# Reshaping a nanobody against ribosomal protein mL53

The target, large ribosomal subunit protein mL53 from Claviceps: MHTRFITKVTARFNPFSVCAKPARLFLTYLPPNARASGTSVETILLPRNTTEPSSLKVDFKDGKQLAFNCSRIPINMLVEEVERHCRALQKASDLSD

The starting binder, a 119-residue nanobody: DVQLVESGGGLVQAGGSLRLSCAASGFTFEDYDVYWGRQAPGKGREWVSGIIGSSGNLAYASSVKGRFTISRDNAKNTLYLQMNNLKPEDTALYYCARLDDDEYPRFYWGQGTQVTVSS

The target site includes a loop carrying P15, F16, S17 and V18, followed by a helix with positively charged K21 and R24 and hydrophobic L25 and L27. Nearby lie F13, the stretch from L30 to R35, and a strand running from V41 to L45.

All structures and binding changes here are computed, and none is confirmed by measurement. Numbering is sequential along each chain, with no antibody scheme. Each trial mutates the current lead, initially the starting binder, and is compared with it.

## Trial 1: Y35M, N57H and A59S

The binder's Y35, in CDR1, rests against target P15 and L45. In CDR2, N57 hydrogen-bonds to the backbone of target L27, and A59 meets target T43 and L45. How do Y35M, N57H and A59S together affect recognition?

Prediction: Recognition suffers badly.

The variant cannot be placed reliably on the target, so there are no contacts to show which mutation is responsible.

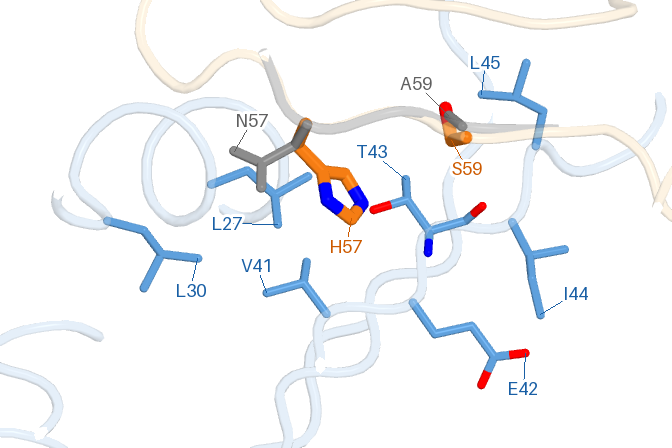
N57H and A59S laid onto the earlier design's pose, with old side chains gray, new ones orange, and target residues including L27, T43 and L45 blue. Dashes in these pictures mark polar contacts in a single prediction; the text counts only contacts that most of the models share.

## Trial 2: Y35F, N57F and P105Y

Binder Y35 and N57 change again, joined by P105 in CDR3, which touches target V18. Is the combination of Y35F, N57F and P105Y enhancing, neutral or detrimental for affinity?

Prediction: Enhancing. This becomes the current lead.

F35 keeps target P15 and L45, while F57 trades a hydrogen bond for contact with target L27, L30, R35 and V41. Y105 lies along target P15, S17 and V18 and hydrogen-bonds to the P15 and S17 backbone. The added aromatic surface probably outweighs contacts lost by binder D101 and D102, though no mutation can be credited alone.

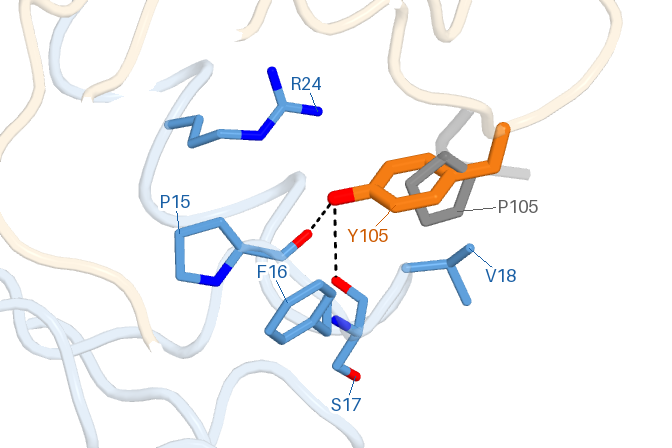
P105Y beside target P15, S17, V18 and R24.

## Trial 3: I52Y

In CDR2, the binder's I52 nestles among target F13, R24 and L27. Does the I52Y variant bind more or less tightly than the current lead?

Prediction: Far less tightly.

No dependable binding arrangement emerges. A plausible reading is that a space suited to isoleucine cannot take a longer, rigid ring with a polar tip.

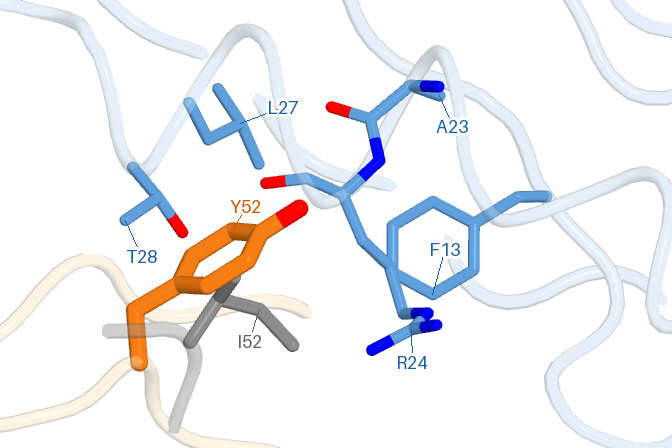
I52Y laid onto the earlier design's pose, among target F13, R24 and L27.

## Trial 4: S55N and L58N

Also in CDR2, S55 uses its backbone to hydrogen-bond with target R35, and L58 just grazes target T43. What do S55N and L58N do to recognition?

Prediction: Recognition improves, and both mutations are carried forward.

N55 retains the bond to target R35, adds one to the backbone of L30 and leans against P32. Binder N58 remains peripheral. The contacts suggest that asparagine's longer reach helps at 55, but neither mutation is tested separately.

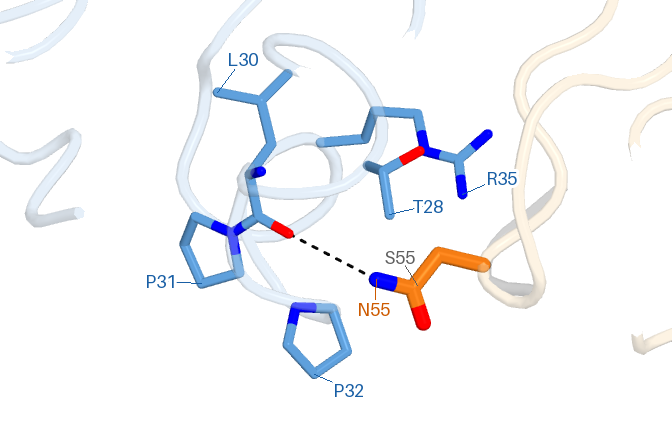
S55N near target L30, P32 and R35.

## Trial 5: I52M, N55K and F107V

Binder I52 contacts target F13, R24 and L27, and N55 engages target L30, P32 and R35. In CDR3, F107 covers target P15 and F16. How should the effect of I52M, N55K and F107V on affinity be classified?

Prediction: Strongly detrimental.

The modelled complex is too uncertain to reveal a cause. Lysine may be unwelcome near the target's positive R35, and either hydrophobic swap could spoil the fit.

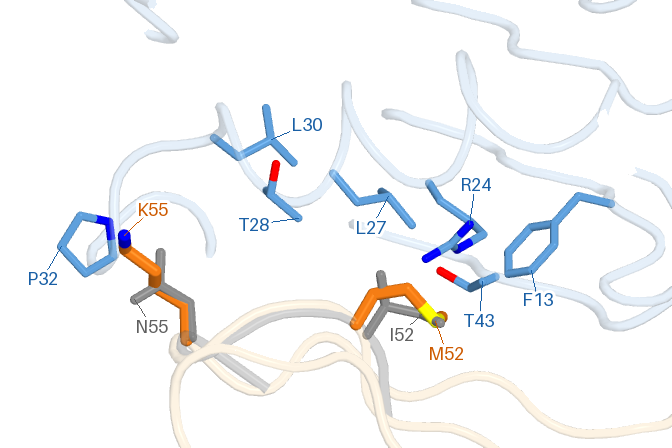
I52M and N55K with target F13, R24, L27, L30 and P32.

## Trial 6: F57L

The ring of binder F57 spans target L27, L30, R35 and V41. Does F57L make binding tighter or weaker?

Prediction: Much weaker.

Leucine still reaches target L27, R35 and V41 but loses L30. Being hydrophobic is apparently not enough, and the broad, flat ring seems to fill this patch better.

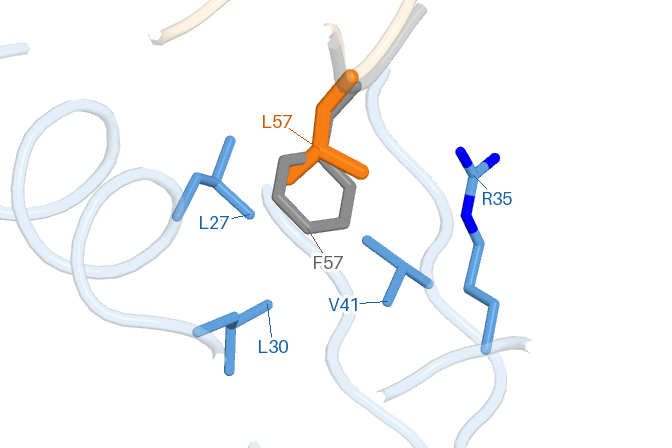
F57L against target L27, L30, R35 and V41.

## Trial 7: F35W

The binder's F35 sits against target P15 and L45. How does recognition respond to F35W?

Prediction: Recognition suffers greatly.

Tryptophan adds contact with target F13, but other binder residues give ground: W47 leaves target L45, Y60 loses its backbone bond to target T43, and F107 leaves target F16. The larger ring probably wedges the surrounding surfaces apart.

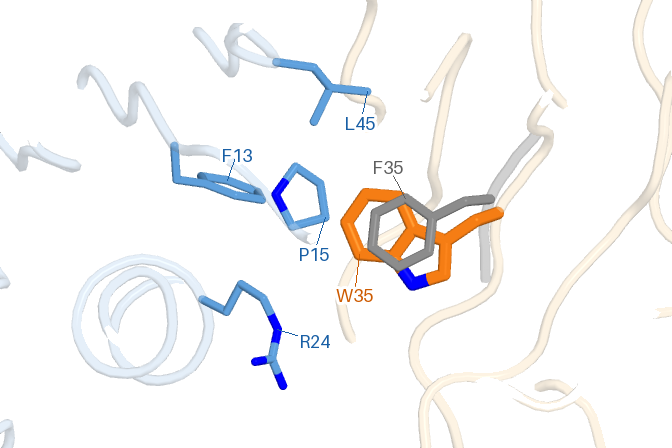
F35W among target F13, P15 and L45.

## Trial 8: F35I, F57M and Y105H

Binder F35 meets target P15 and L45, F57 covers the patch around target L27, and Y105 follows the target loop from P15 to V18. Taken together, do F35I, F57M and Y105H enhance affinity, reduce it or leave it alone?

Prediction: They reduce it sharply.

No convincing docked structure results. Shrinking several aromatic side chains at once may remove too much buried surface, but their effects cannot be separated here.

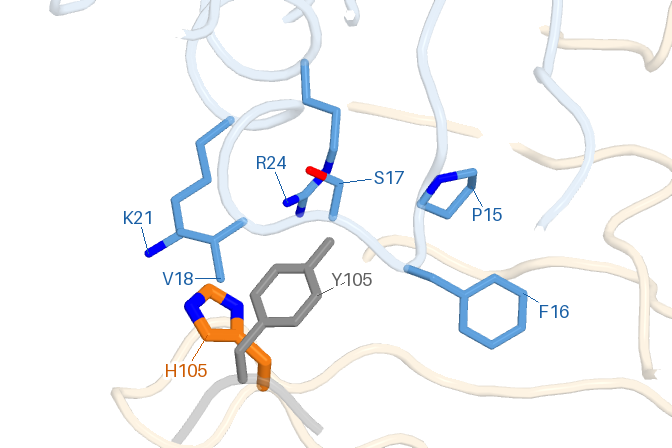
Y105H beside target P15, S17, V18 and R24.

## Trial 9: F107M

The binder's F107 lies against target P15 and F16. Does the F107M variant hold the target more or less firmly than the current lead?

Prediction: More firmly. It becomes the current lead.

M107 touches only target F16, but binder D33, F35 and L99 gain close contact with target R24, F13 and P15, respectively. Binder D101 loses its salt bridge to target R24, and framework W47 and W109 lose some contact too. Flexible methionine may let the neighbouring side chains settle into a better overall fit.

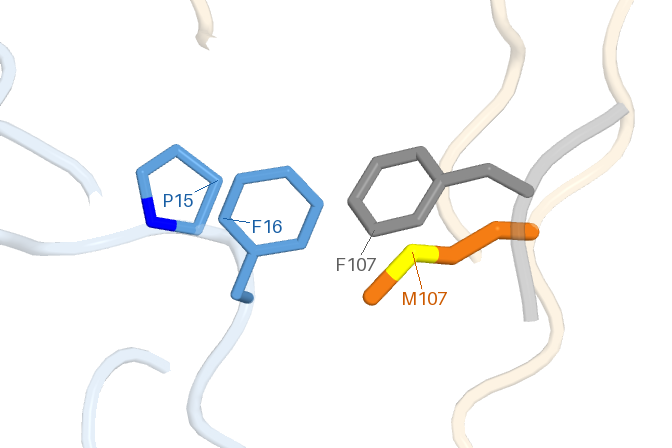
F107M next to target P15 and F16.

## Trial 10: Y105H

In the current lead, Y105 contacts target P15, S17, V18 and K21, and hydrogen-bonds to R24 and the backbone of P15 and S17. What does Y105H alone do to recognition?

Prediction: Recognition falls steeply.

Histidine touches only target S17 and V18, and the hydrogen bonds vanish. Its smaller ring seems unable to put a polar group where tyrosine puts its hydroxyl.

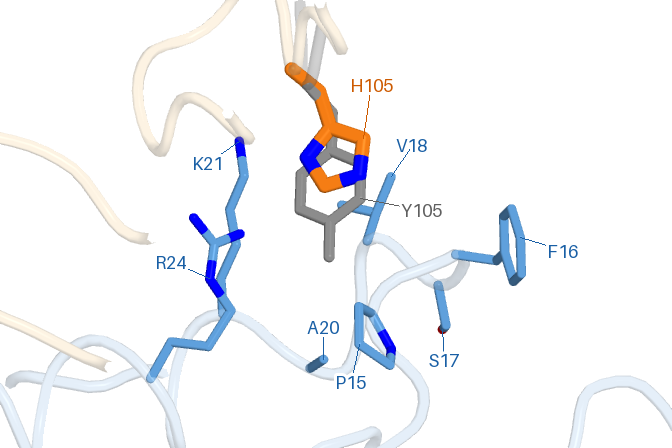
Y105H with target P15, S17, V18, K21 and R24.

## Trial 11: S54G, N58L and Y105E

In CDR2, binder S54 has no lasting target contact and N58 only brushes target T43, while Y105 in CDR3 links the target's loop and helix. Is the set S54G, N58L and Y105E enhancing, neutral or detrimental?

Prediction: Highly detrimental.

E105 touches target V18 and forms a salt bridge with K21, but loses tyrosine's hydrogen bonds. Binder D33, R45 and L99 also shed contacts. Position 105 is the likeliest cause, although glycine could also loosen CDR2.

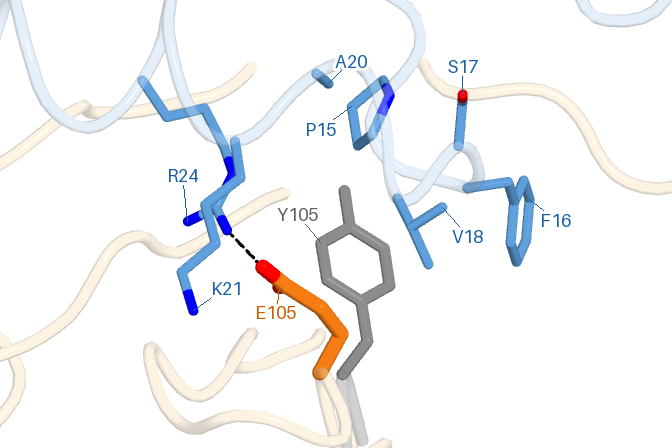
Y105E near target V18, K21 and R24.

## Trial 12: Y105E

This time only binder Y105 changes, with its bonds to the target's loop backbone and R24. Does Y105E by itself bind more or less tightly than the current lead?

Prediction: Far less tightly.

The salt bridge to target K21 forms again and V18 stays in contact, while binder D33 and I52 no longer press against target R24. This mutation is enough for a large predicted loss, suggesting that an exposed charge pair cannot replace the ring and its hydrogen bonds.

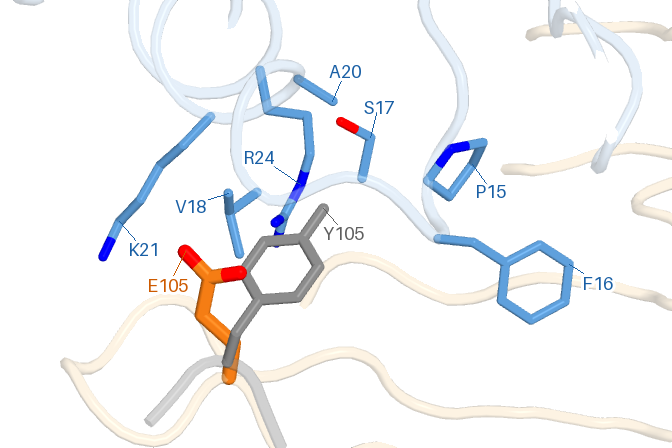
Y105E alongside target P15, S17, V18 and K21.

## Trial 13: E103R and Y105N

Binder E103, in CDR3, only skims target K21, whereas Y105 engages target P15, S17, V18, K21 and R24. How does recognition fare with E103R and Y105N?

Prediction: Recognition is much poorer.

N105 keeps target V18 and hydrogen-bonds to R24 and the P15 backbone, but covers less of the loop. Binder R103 makes only glancing contact. Both the missing ring and the charge reversal near target K21 could contribute.

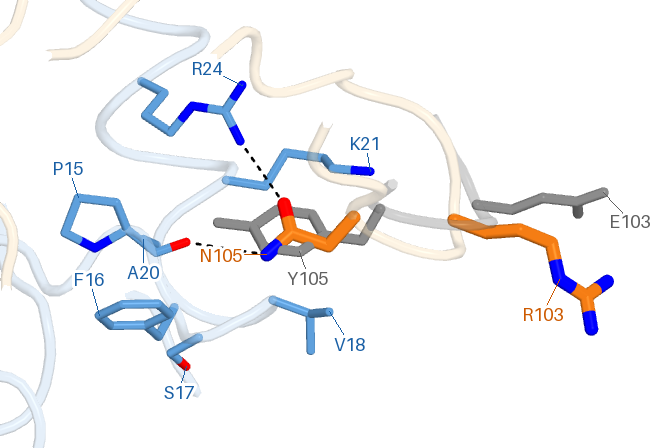
E103R and Y105N with target P15, V18, K21 and R24.

## Trial 14: F57W, L99H and D101Y

Binder F57 occupies the patch around target L27. In CDR3, L99 meets target P15 and R24, and D101 touches target L25 while its backbone bonds to K21. Do F57W, L99H and D101Y raise affinity, lower it or make no difference?

Prediction: They lower it substantially.

The new residues keep those contacts and add others, with W57 reaching target A34 and Y101 reaching target R24. However, binder D33, F35 and D100 all lose contacts. Extra bulk may disturb the fit, and removing a negative charge near the target's basic helix may add to the cost.

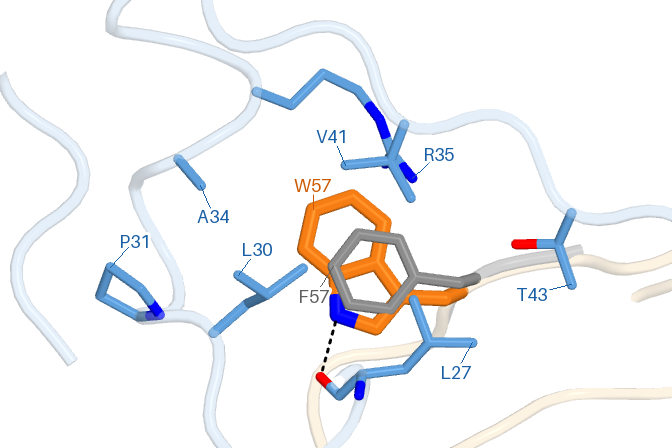
F57W among target L27, L30, A34, R35 and V41.

## Trial 15: F35M and G56W

Binder F35 now touches target F13, P15 and L45, and the backbone of G56, in CDR2, hydrogen-bonds to target R35. Is binding stronger or weaker with F35M and G56W?

Prediction: Far weaker.

M35 loses target F13, and W56 gives up the bond for a faint touch on target R35. Binder S54 and N55 gain hydrogen bonds, but N55 leaves target P32 and Y105 loses its bond to target R24. Poorer filling at 35 or a distorted turn at 56 could be responsible.

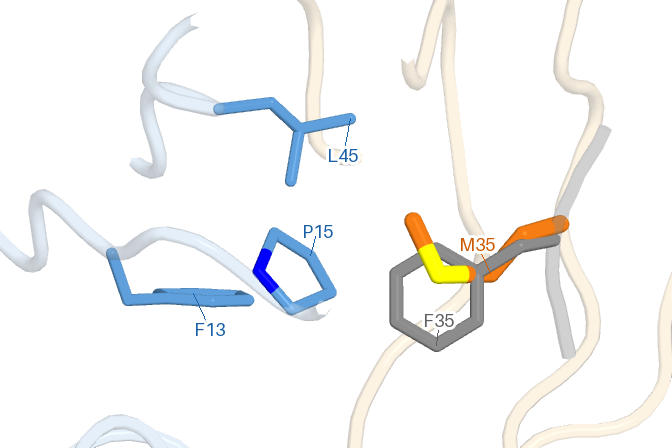
F35M beside target F13, P15 and L45.

## Trial 16: D33F and L99W

In CDR1, binder D33 forms a salt bridge with target R24, and binder L99 rests against both that arginine and target P15. How would you classify the effect of D33F and L99W on affinity?

Prediction: Severely detrimental.

The binder finds no well-defined position on the target. The mutations remove a charge partner for target R24 and probably crowd it, though that is an inference from chemistry alone.

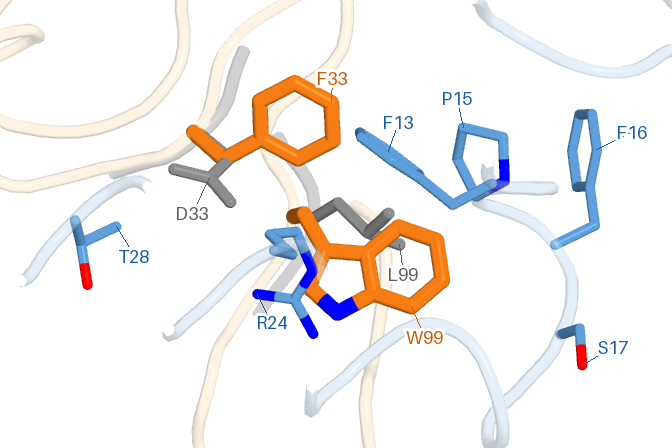
D33F and L99W near target F13, P15 and R24.

## Trial 17: D101F

Binder D101 touches target L25 and makes a backbone hydrogen bond to target K21. What happens to recognition with D101F?

Prediction: Recognition suffers heavily.

F101 keeps both interactions and adds contact with target R24, so the contacts do not explain the loss. Aspartate's negative charge may help near target K21 and R24 even without a direct salt bridge.

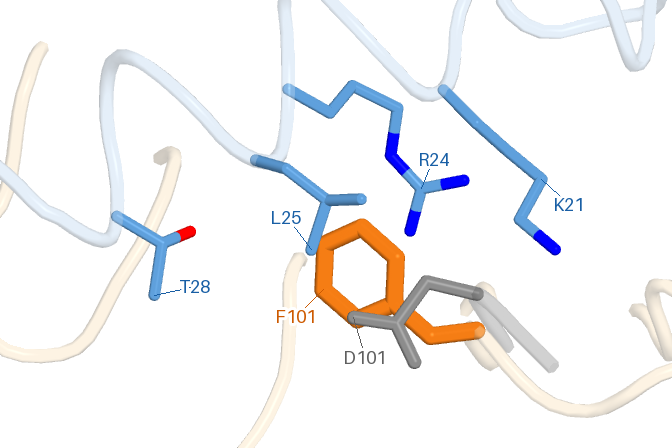
D101F beside target K21, R24, L25 and T28.

## Trial 18: Y105N

Binder Y105 lies across the target loop and K21, bonding to the loop backbone and R24. With binder E103 left in place, is Y105N enhancing, neutral or detrimental?

Prediction: Strongly detrimental.

Asparagine retains target V18 and the hydrogen bond to R24 but loses P15, S17 and K21. Like histidine and glutamate, it appears to supply only part of what tyrosine offers.

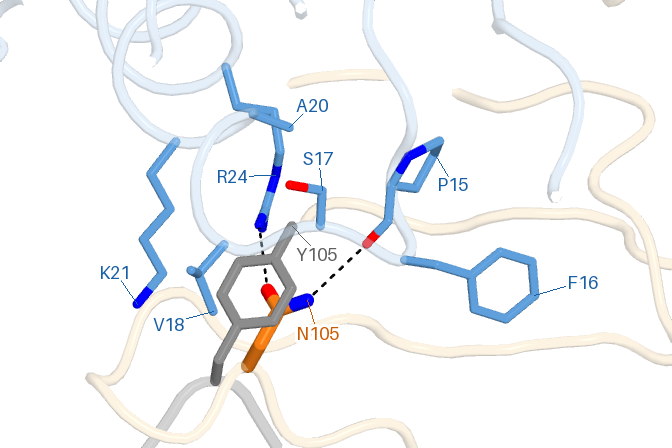
Y105N with target P15, S17, V18 and R24.

## The final design

The best design is the lead from trial 9, which carries Y35F, S55N, N57F, L58N, P105Y and F107M and is predicted to bind far better than the start.

Its sequence: DVQLVESGGGLVQAGGSLRLSCAASGFTFEDYDVFWGRQAPGKGREWVSGIIGSNGFNAYASSVKGRFTISRDNAKNTLYLQMNNLKPEDTALYYCARLDDDEYYRMYWGQGTQVTVSS

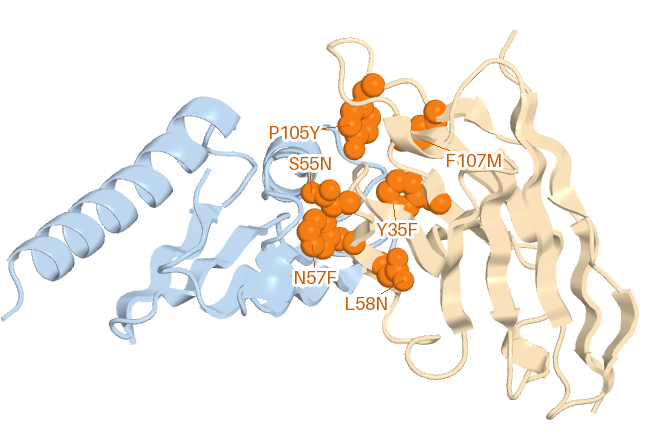
The final complex, with the target pale blue, the binder pale orange and side chains that differ from the start as orange spheres.

## What this target wants from a binder

The predictions favor aromatic rings matched to their sites. Binder position 105 prefers tyrosine, which covers the target's P15 to V18 loop and hydrogen-bonds to its backbone and to R24. Phenylalanine suits position 57, against target L27, L30, R35 and V41, and position 35, against target F13, P15 and L45.

Around these, the favored binder has compact I52 beside target F13 and L27, flexible M107 on target F16, and polar N55 reaching the backbone of target L30. It keeps acidic D33 and D101, along with L99, facing the target's K21 and R24 helix. Framework W47, Y60 and K65 add hydrophobic contact, a backbone bond and a salt bridge, though none is varied here.

The predictions argue against larger rings at binder positions 35 and 52, smaller substitutes at 57 and 105, and trading aspartates near the basic helix for aromatics. Extra contacts at a mutated position are a poor guide on their own, so check what the rest of the interface gives up.